A binder for this site on TsaE, a tRNA threonylcarbamoyladenosine biosynthesis protein from a Rhodospirillaceae bacterium, faced two kinds of chemistry at once. A glycine-rich stretch offered mostly polar backbone, while nonpolar and charged side chains stood close by.

The target sequence: MNALLDLSLPNLKATRKLADTLAPLLHPGDVVTLEGCIGTGKTTFIRALLETLGCIEEVPSPTFNLLHTYELGSVTFWHFDLFRIERLSDVYELGVEDALENGICLIEWPKIMATILPTKRLELEFFYQEDCSRKVLLRCDGAWKQRLHKVGIHLNE

The starting minibinder, of 89 residues: GKRREVSREEVIQLLGFFMEEFEVDKEDLTPEQLKVVEDAAREFLATGERAPDKFLDFLKESPRFKEAFRDDLPEILKEMEEIKRKYGQ

Folding the sequences together gives this model.
Amino acid sequence: MNALLDLSLPNLKATRKLADTLAPLLHPGDVVTLEGCIGTGKTTFIRALLETLGCIEEVPSPTFNLLHTYELGSVTFWHFDLFRIERLSDVYELGVEDALENGICLIEWPKIMATILPTKRLELEFFYQEDCSRKVLLRCDGAWKQRLHKVGIHLNE
Amino acid sequence: GKRREVSREEVIQLLGFFMEEFEVDKEDLTPEQLKVVEDAAREFLATGERAPDKFLDFLKESPRFKEAFRDDLPEILKEMEEIKRKYGQ
């Protein structure tokens, strides 16, 4: 993980546009991790991402649900929220091994499973600013850097 | 209950949550409307009580916000505190 970009998101429309831009880059086997407090646009991003990929279901708040799966075309999306998980064994009981092998994982608050996260992942960290704008920090490896470059997102090393 | 001290960072964070839940940005609000929402966030953080009447009047034109706001605030405050404890945000 040696590529980094600090991207300004001046409004929620920009957050949704980022999701629209990233959605077509996702392939089976991909892992995207997400962190950010309430109000930072993380939920808006996830909803927009899934909507762009064809999800017509309402995307629920992740507050009490640890895992949602979405069948979008021939691909399974595994949406984890691990905020309340305190033991790695509980992550395994949710079926994370199957998820990592058989679809695309969107993992909120990934810290508890850090030791089993693939090196080849995209990390997003969302922030809300005093001026009511938002910011996202992107981190990834070289393979993801090349994908992002193709859509005009250029990370620094 | 007793009023508690409320930091500007807490107000801004709860304001960010309201804006995200309402799907509005700062430029969609007049300065007066923004202040009503900010004052409501400050009052909720300080007292844990229901929103002022002006804030409820602001919300009445968006039905989906009434239910979420009325029921979610205590859980939102707990979530904010847990995030600070676990991640220092």

All structures and changes in binding described here were computed, and none was measured. At each step a script mutated the template, meaning the best design so far.

The first step combined E20N and Y87W. Binder Glu20 had hydrogen-bonded to the backbone of target Gly41 and Thr44, while Tyr87 lay against target Phe83, Trp109 and Lys111. The modelled interaction got weaker. No reliable pose emerged, leaving the cause uncertain.

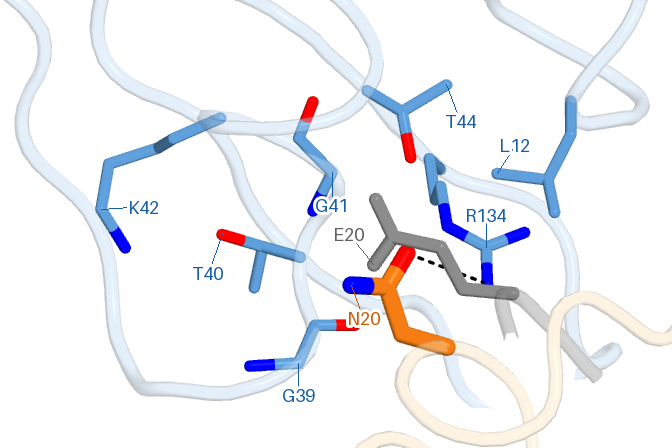
E20N is shown near target Gly41 and Thr44, with the old side chain gray, the new one orange and target residues blue. Each close-up shows one of several predicted models, with close polar atoms joined by dashes; the text goes by what most predictions agree on, which may be fewer bonds.

Q13M and G16M followed in the binder's first helix, where Gln13 had touched target Cys37 and Ile38, and Gly16 had made a backbone hydrogen bond to target Arg134. The pair came out ahead in the prediction and became the template. In a shifted pose, Met13 met target Ile38 and Tyr128, and Met16 lay among target Gly39, Tyr128, Cys132 and Arg134. Methionine plausibly filled space that glycine had left empty, though neither mutation was tested alone.

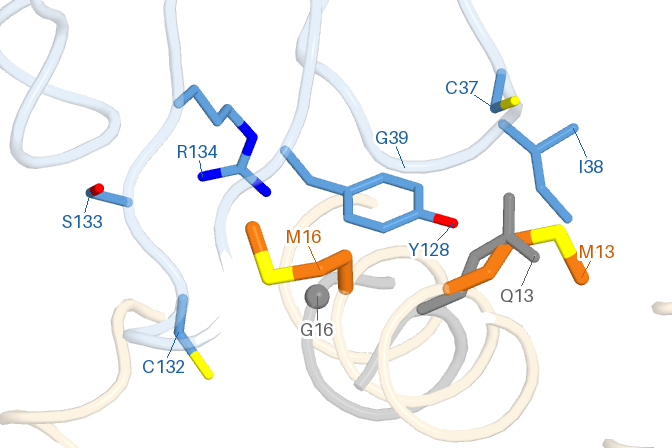
G16M and Q13M are shown with target Ile38, Tyr128, Cys132 and Arg134.

Next came E9R and D25S. Binder Glu9 had shared a backbone hydrogen bond with target Tyr128, while the loop residue Asp25 rested on target Asn11 and Leu12, bonding to the latter's backbone. The variant scored far below the template. It could not be placed with confidence, perhaps because the loop had lost an anchor.

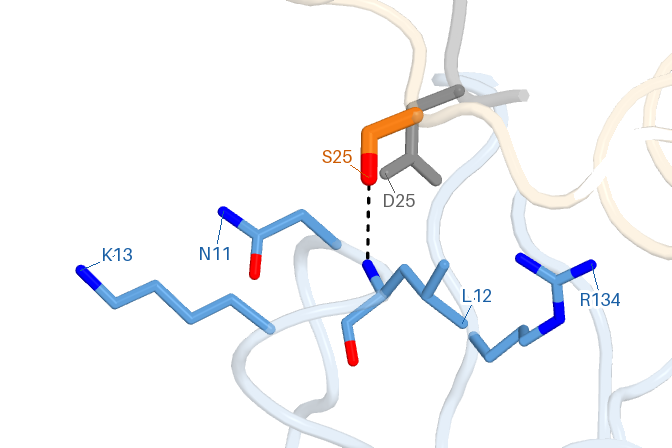
D25S is shown beside target Asn11, Leu12 and Lys13.

E9Y and E20Q replaced the binder glutamates bonded to target Tyr128 and to target Gly41 and Thr44, respectively. Predicted binding weakened sharply, and no dependable pose remained. Both amides tried at position 20 had now accompanied losses, hinting that this stretch of target backbone preferred a carboxylate.

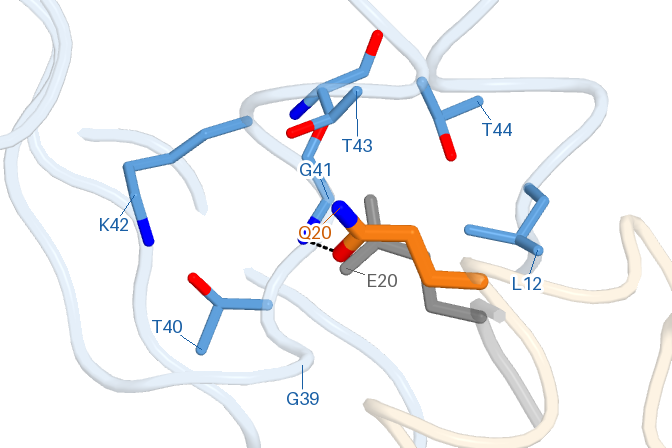
E20Q is shown with target Gly39 through Thr44.

E9L and I12G altered two binder neighbors of target Tyr128, one hydrogen-bonded to it and the other packed against it. This design fell far behind in the prediction. Leu9 found no lasting partner and Gly12 only grazed target Cys132. Glycine probably cost both nonpolar surface and helix stability.

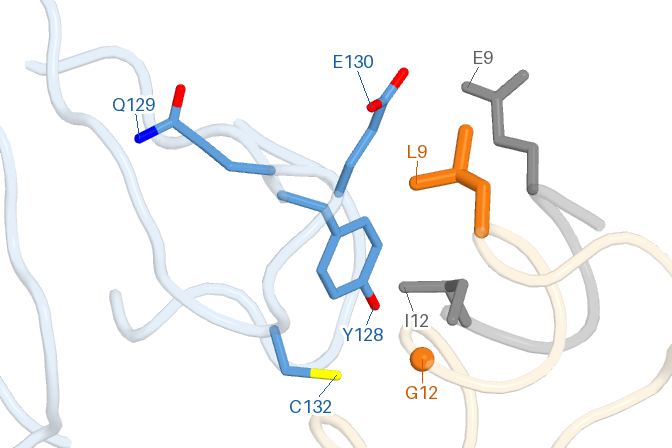
I12G and E9L are shown with target Tyr128, Glu130 and Cys132.

E9R was then paired with F17K, changing the binder's Glu9 at target Tyr128 and its Phe17 on target Ile38. The modelled interaction became much weaker. Both new side chains merely brushed the target, although binder Lys86 gained a salt bridge to target Glu58. A charged lysine was probably poor cover for isoleucine.

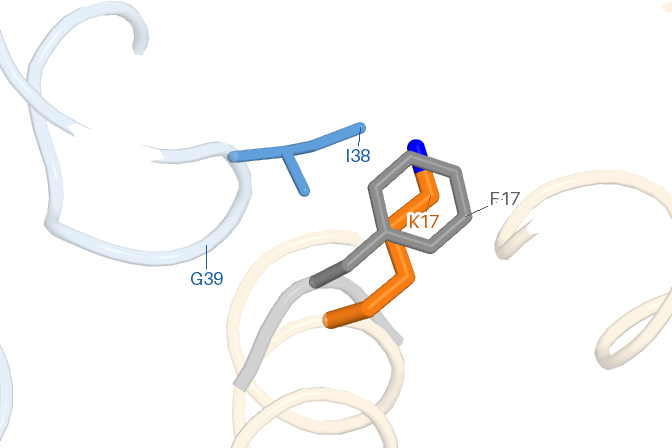
F17K is shown beside target Ile38 and Gly39.

M16N and F17Y changed the binder methionine lying between target Gly39, Tyr128, Cys132 and Arg134, and the ring on target Ile38. The result scored far below the template. Tyr17 kept its contact, while Asn16 hydrogen-bonded to Arg134 but no longer reached Cys132. The new bonds may not have repaid the cost of stripping water from polar groups.

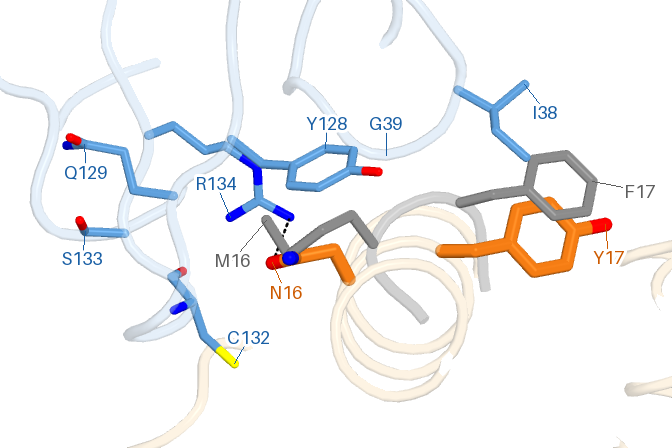
M16N and F17Y are shown with target Ile38, Tyr128, Cys132 and Arg134.

In the binder's loop, E23S and D25M replaced Glu23, salt-bridged to target Arg47, and Asp25, seated at target Asn11 and Leu12. The prediction put this pair far behind. Without a trustworthy pose, the loss could have reflected either missing acid.

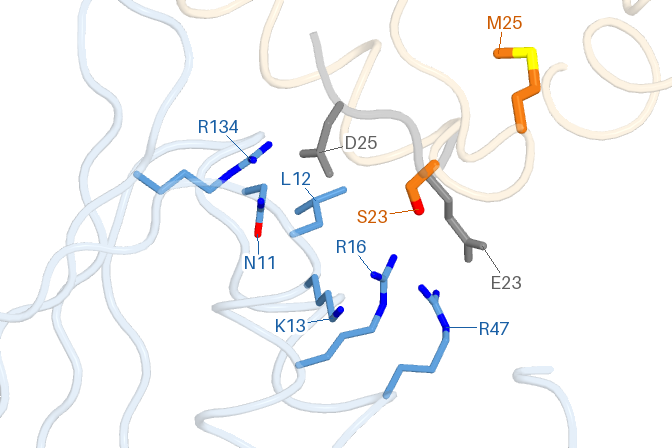
D25M and E23S are laid onto the template's pose near target Asn11, Leu12 and Arg47.

R8K and D25T exchanged binder Arg8, which formed a salt bridge with target Glu130, and again the aspartate at target Leu12. Computed binding dropped steeply, and the pose was unresolved. Lysine preserved the charge whereas threonine did not, casting tentative suspicion on position 25.

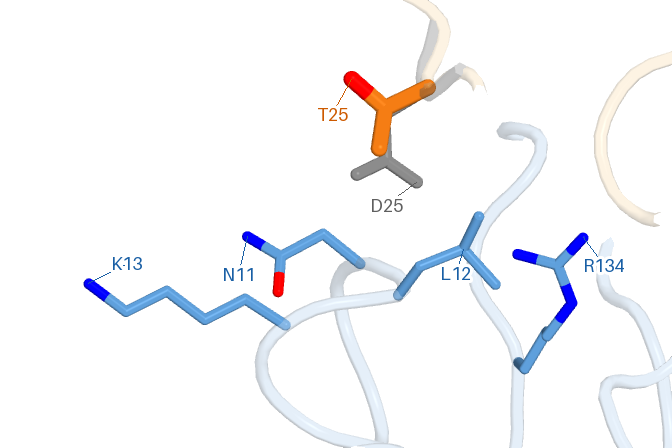
D25T is laid onto the template's pose beside target Asn11, Leu12 and Lys13.

E23K and D25N revisited the binder acids facing target Arg47 and Leu12. The variant scored far lower and had no convincing placement. Lysine could have repelled Arg47, while asparagine kept aspartate's shape without its charge.

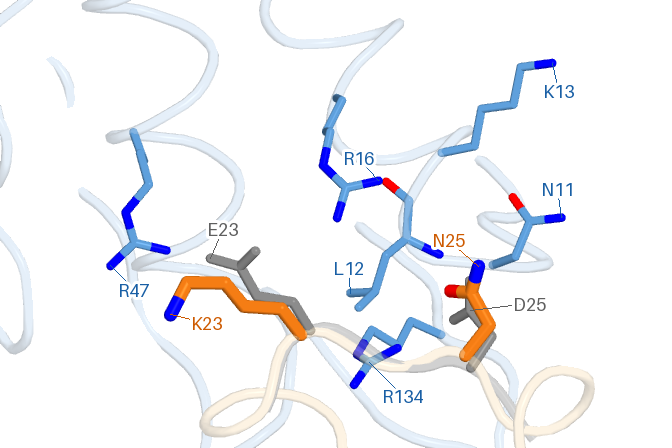
E23K and D25N are laid onto the template's pose near target Leu12, Arg16 and Arg47.

The next step joined E9R to K86R. Binder Glu9 had bonded to target Tyr128, and Lys86, in the fifth helix, to target Thr43. The modelled interaction got stronger, and both mutations were kept. The contacts did not explain why, since Arg9 scarcely reached Tyr128 and Arg86 sat near the like charge of target Arg47. The result did suggest that D25S and F17K had driven the earlier losses involving E9R.

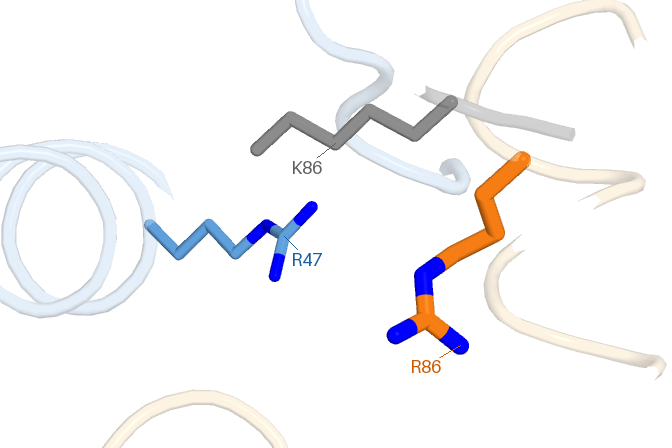
K86R is shown near target Arg47, with the old binder laid onto the new pose.

L14W and E20D changed binder Leu14, which had no regular target partner, and Glu20, bonded to target Gly39, Gly41 and Thr44. This design scored above the template and replaced it. Trp14 reached target Ile38, while Asp20 retained bonds to Gly41 and Thr44 and settled against target Thr43. Added nonpolar cover, a better-fitting carboxylate or both could have helped.

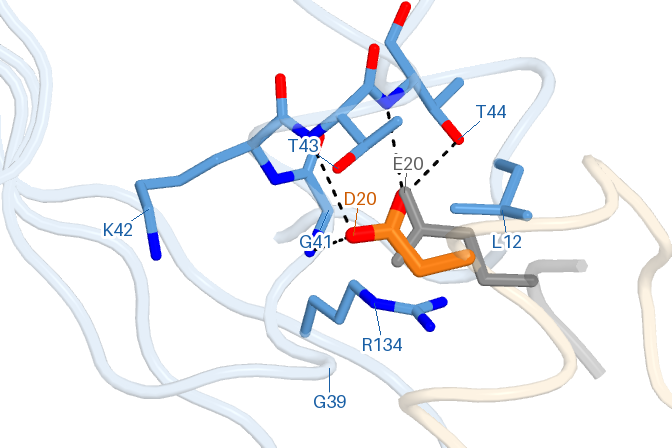
E20D is shown with target Gly39, Gly41, Thr43 and Thr44.

L15H and D25R replaced binder Leu15, lightly touching target Cys132, and the aspartate at target Asn11 and Leu12. The modelled interaction was far weaker, with no credible pose. Every replacement of Asp25 had ended this way, though always alongside another mutation. An acid probably suited the start of the target helix there, where backbone NH groups tend to be exposed.

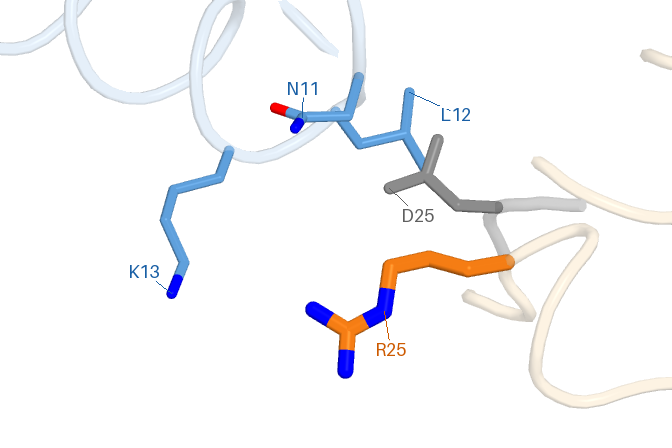
D25R is shown beside target Asn11, Leu12 and Lys13.

M13Q, a reversion, came with G88R. Binder Met13 had contacted target Cys37, Ile38 and Tyr128, while Gly88 skimmed target Arg84. The pair came out ahead in the prediction and was carried forward. Gln13 still lay against Ile38 and Tyr128 and now hydrogen-bonded to both, whereas Arg88 held no persistent contact. Those bonds offered a plausible, though unisolated, explanation.

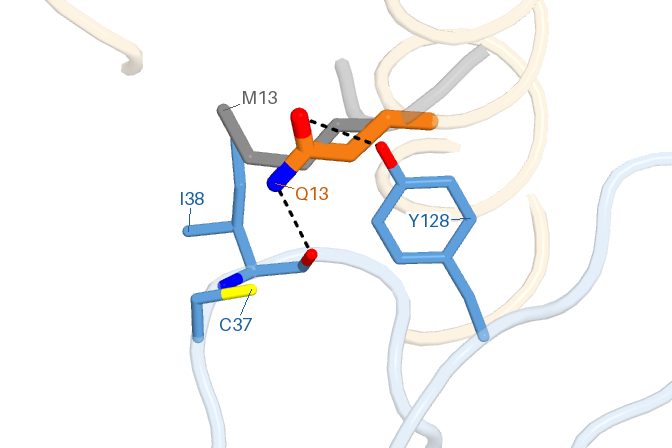
M13Q is shown with target Cys37, Ile38 and Tyr128.

Q13Y and R86Y then replaced that bridging glutamine and the binder arginine near target Arg47. Predicted binding became much weaker. Tyr13 kept the packing without the hydrogen bonds, Tyr86 bonded to target Asp81, and binder Asp20 lost its hold on target Thr43. The bulkier ring at position 13 may have disturbed the neighboring polar contacts.

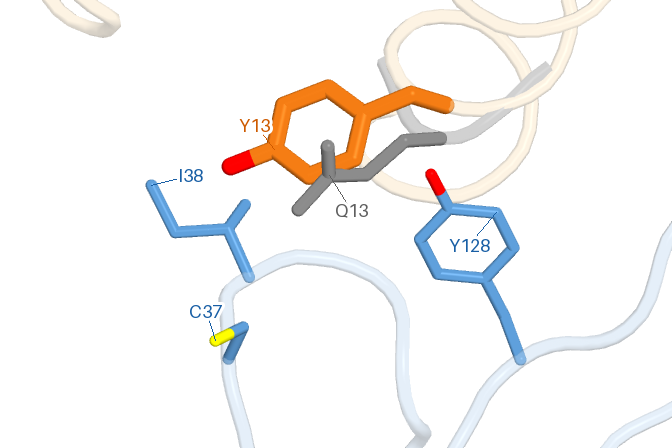
Q13Y is shown with target Cys37, Ile38 and Tyr128.

M16L and R85Q changed binder Met16, lodged against target Gly39, Tyr128 and Cys132 through Arg134, and binder Arg85, which lacked a stable partner. The variant scored about level, so the template stayed. Leu16 preserved these contacts except that with target Ser133, and Gln85 just grazed target Phe64 and Arg84. Another nonpolar side chain of similar size apparently sufficed at position 16.

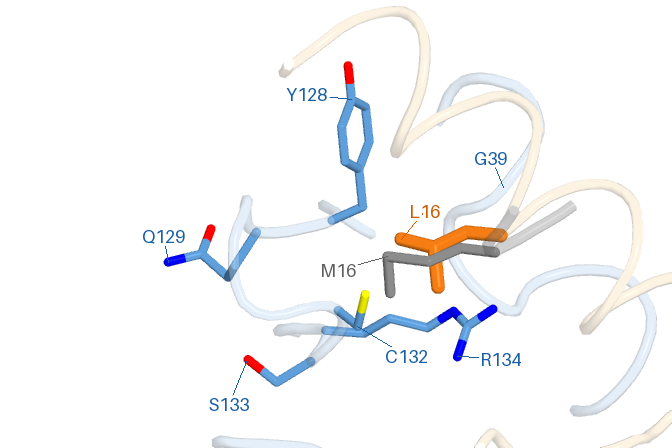
M16L is shown with target Gly39, Tyr128, Cys132, Ser133 and Arg134.

The best design carried E9R, L14W, G16M, E20D, K86R and G88R, and came out far ahead of the start in the prediction, with a confidently modelled interface.

Its sequence: GKRREVSRREVIQWLMFFMDEFEVDKEDLTPEQLKVVEDAAREFLATGERAPDKFLDFLKESPRFKEAFRDDLPEILKEMEEIKRRYRQ

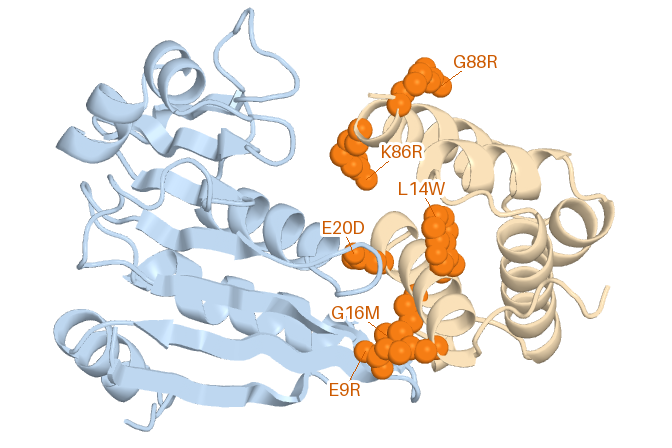
The final complex is shown with the target pale blue, the binder pale orange and side chains that differ from the start as orange spheres.

The predictions favored an interface carried by the binder's first helix and following loop, although paired mutations left each preference an inference. Nonpolar side chains suited the middle: methionine or leucine at position 16 against target Tyr128 and Cys132, and aromatic rings at 14 and 17 over target Ile38. Nearby, binder Gln13 supplied hydrogen bonds and Arg8 paired with target Glu130. Acids were favored at binder position 20 for the backbone of target Gly41 and Thr44, at 23 for target Arg47, and most consistently at 25 for the backbone of target Leu12 and Lys13. The changes to avoid, by these predictions, were neutralizing or reversing those acids, placing polar groups at 16 or 17, and introducing glycine at 12 or tyrosine at 13.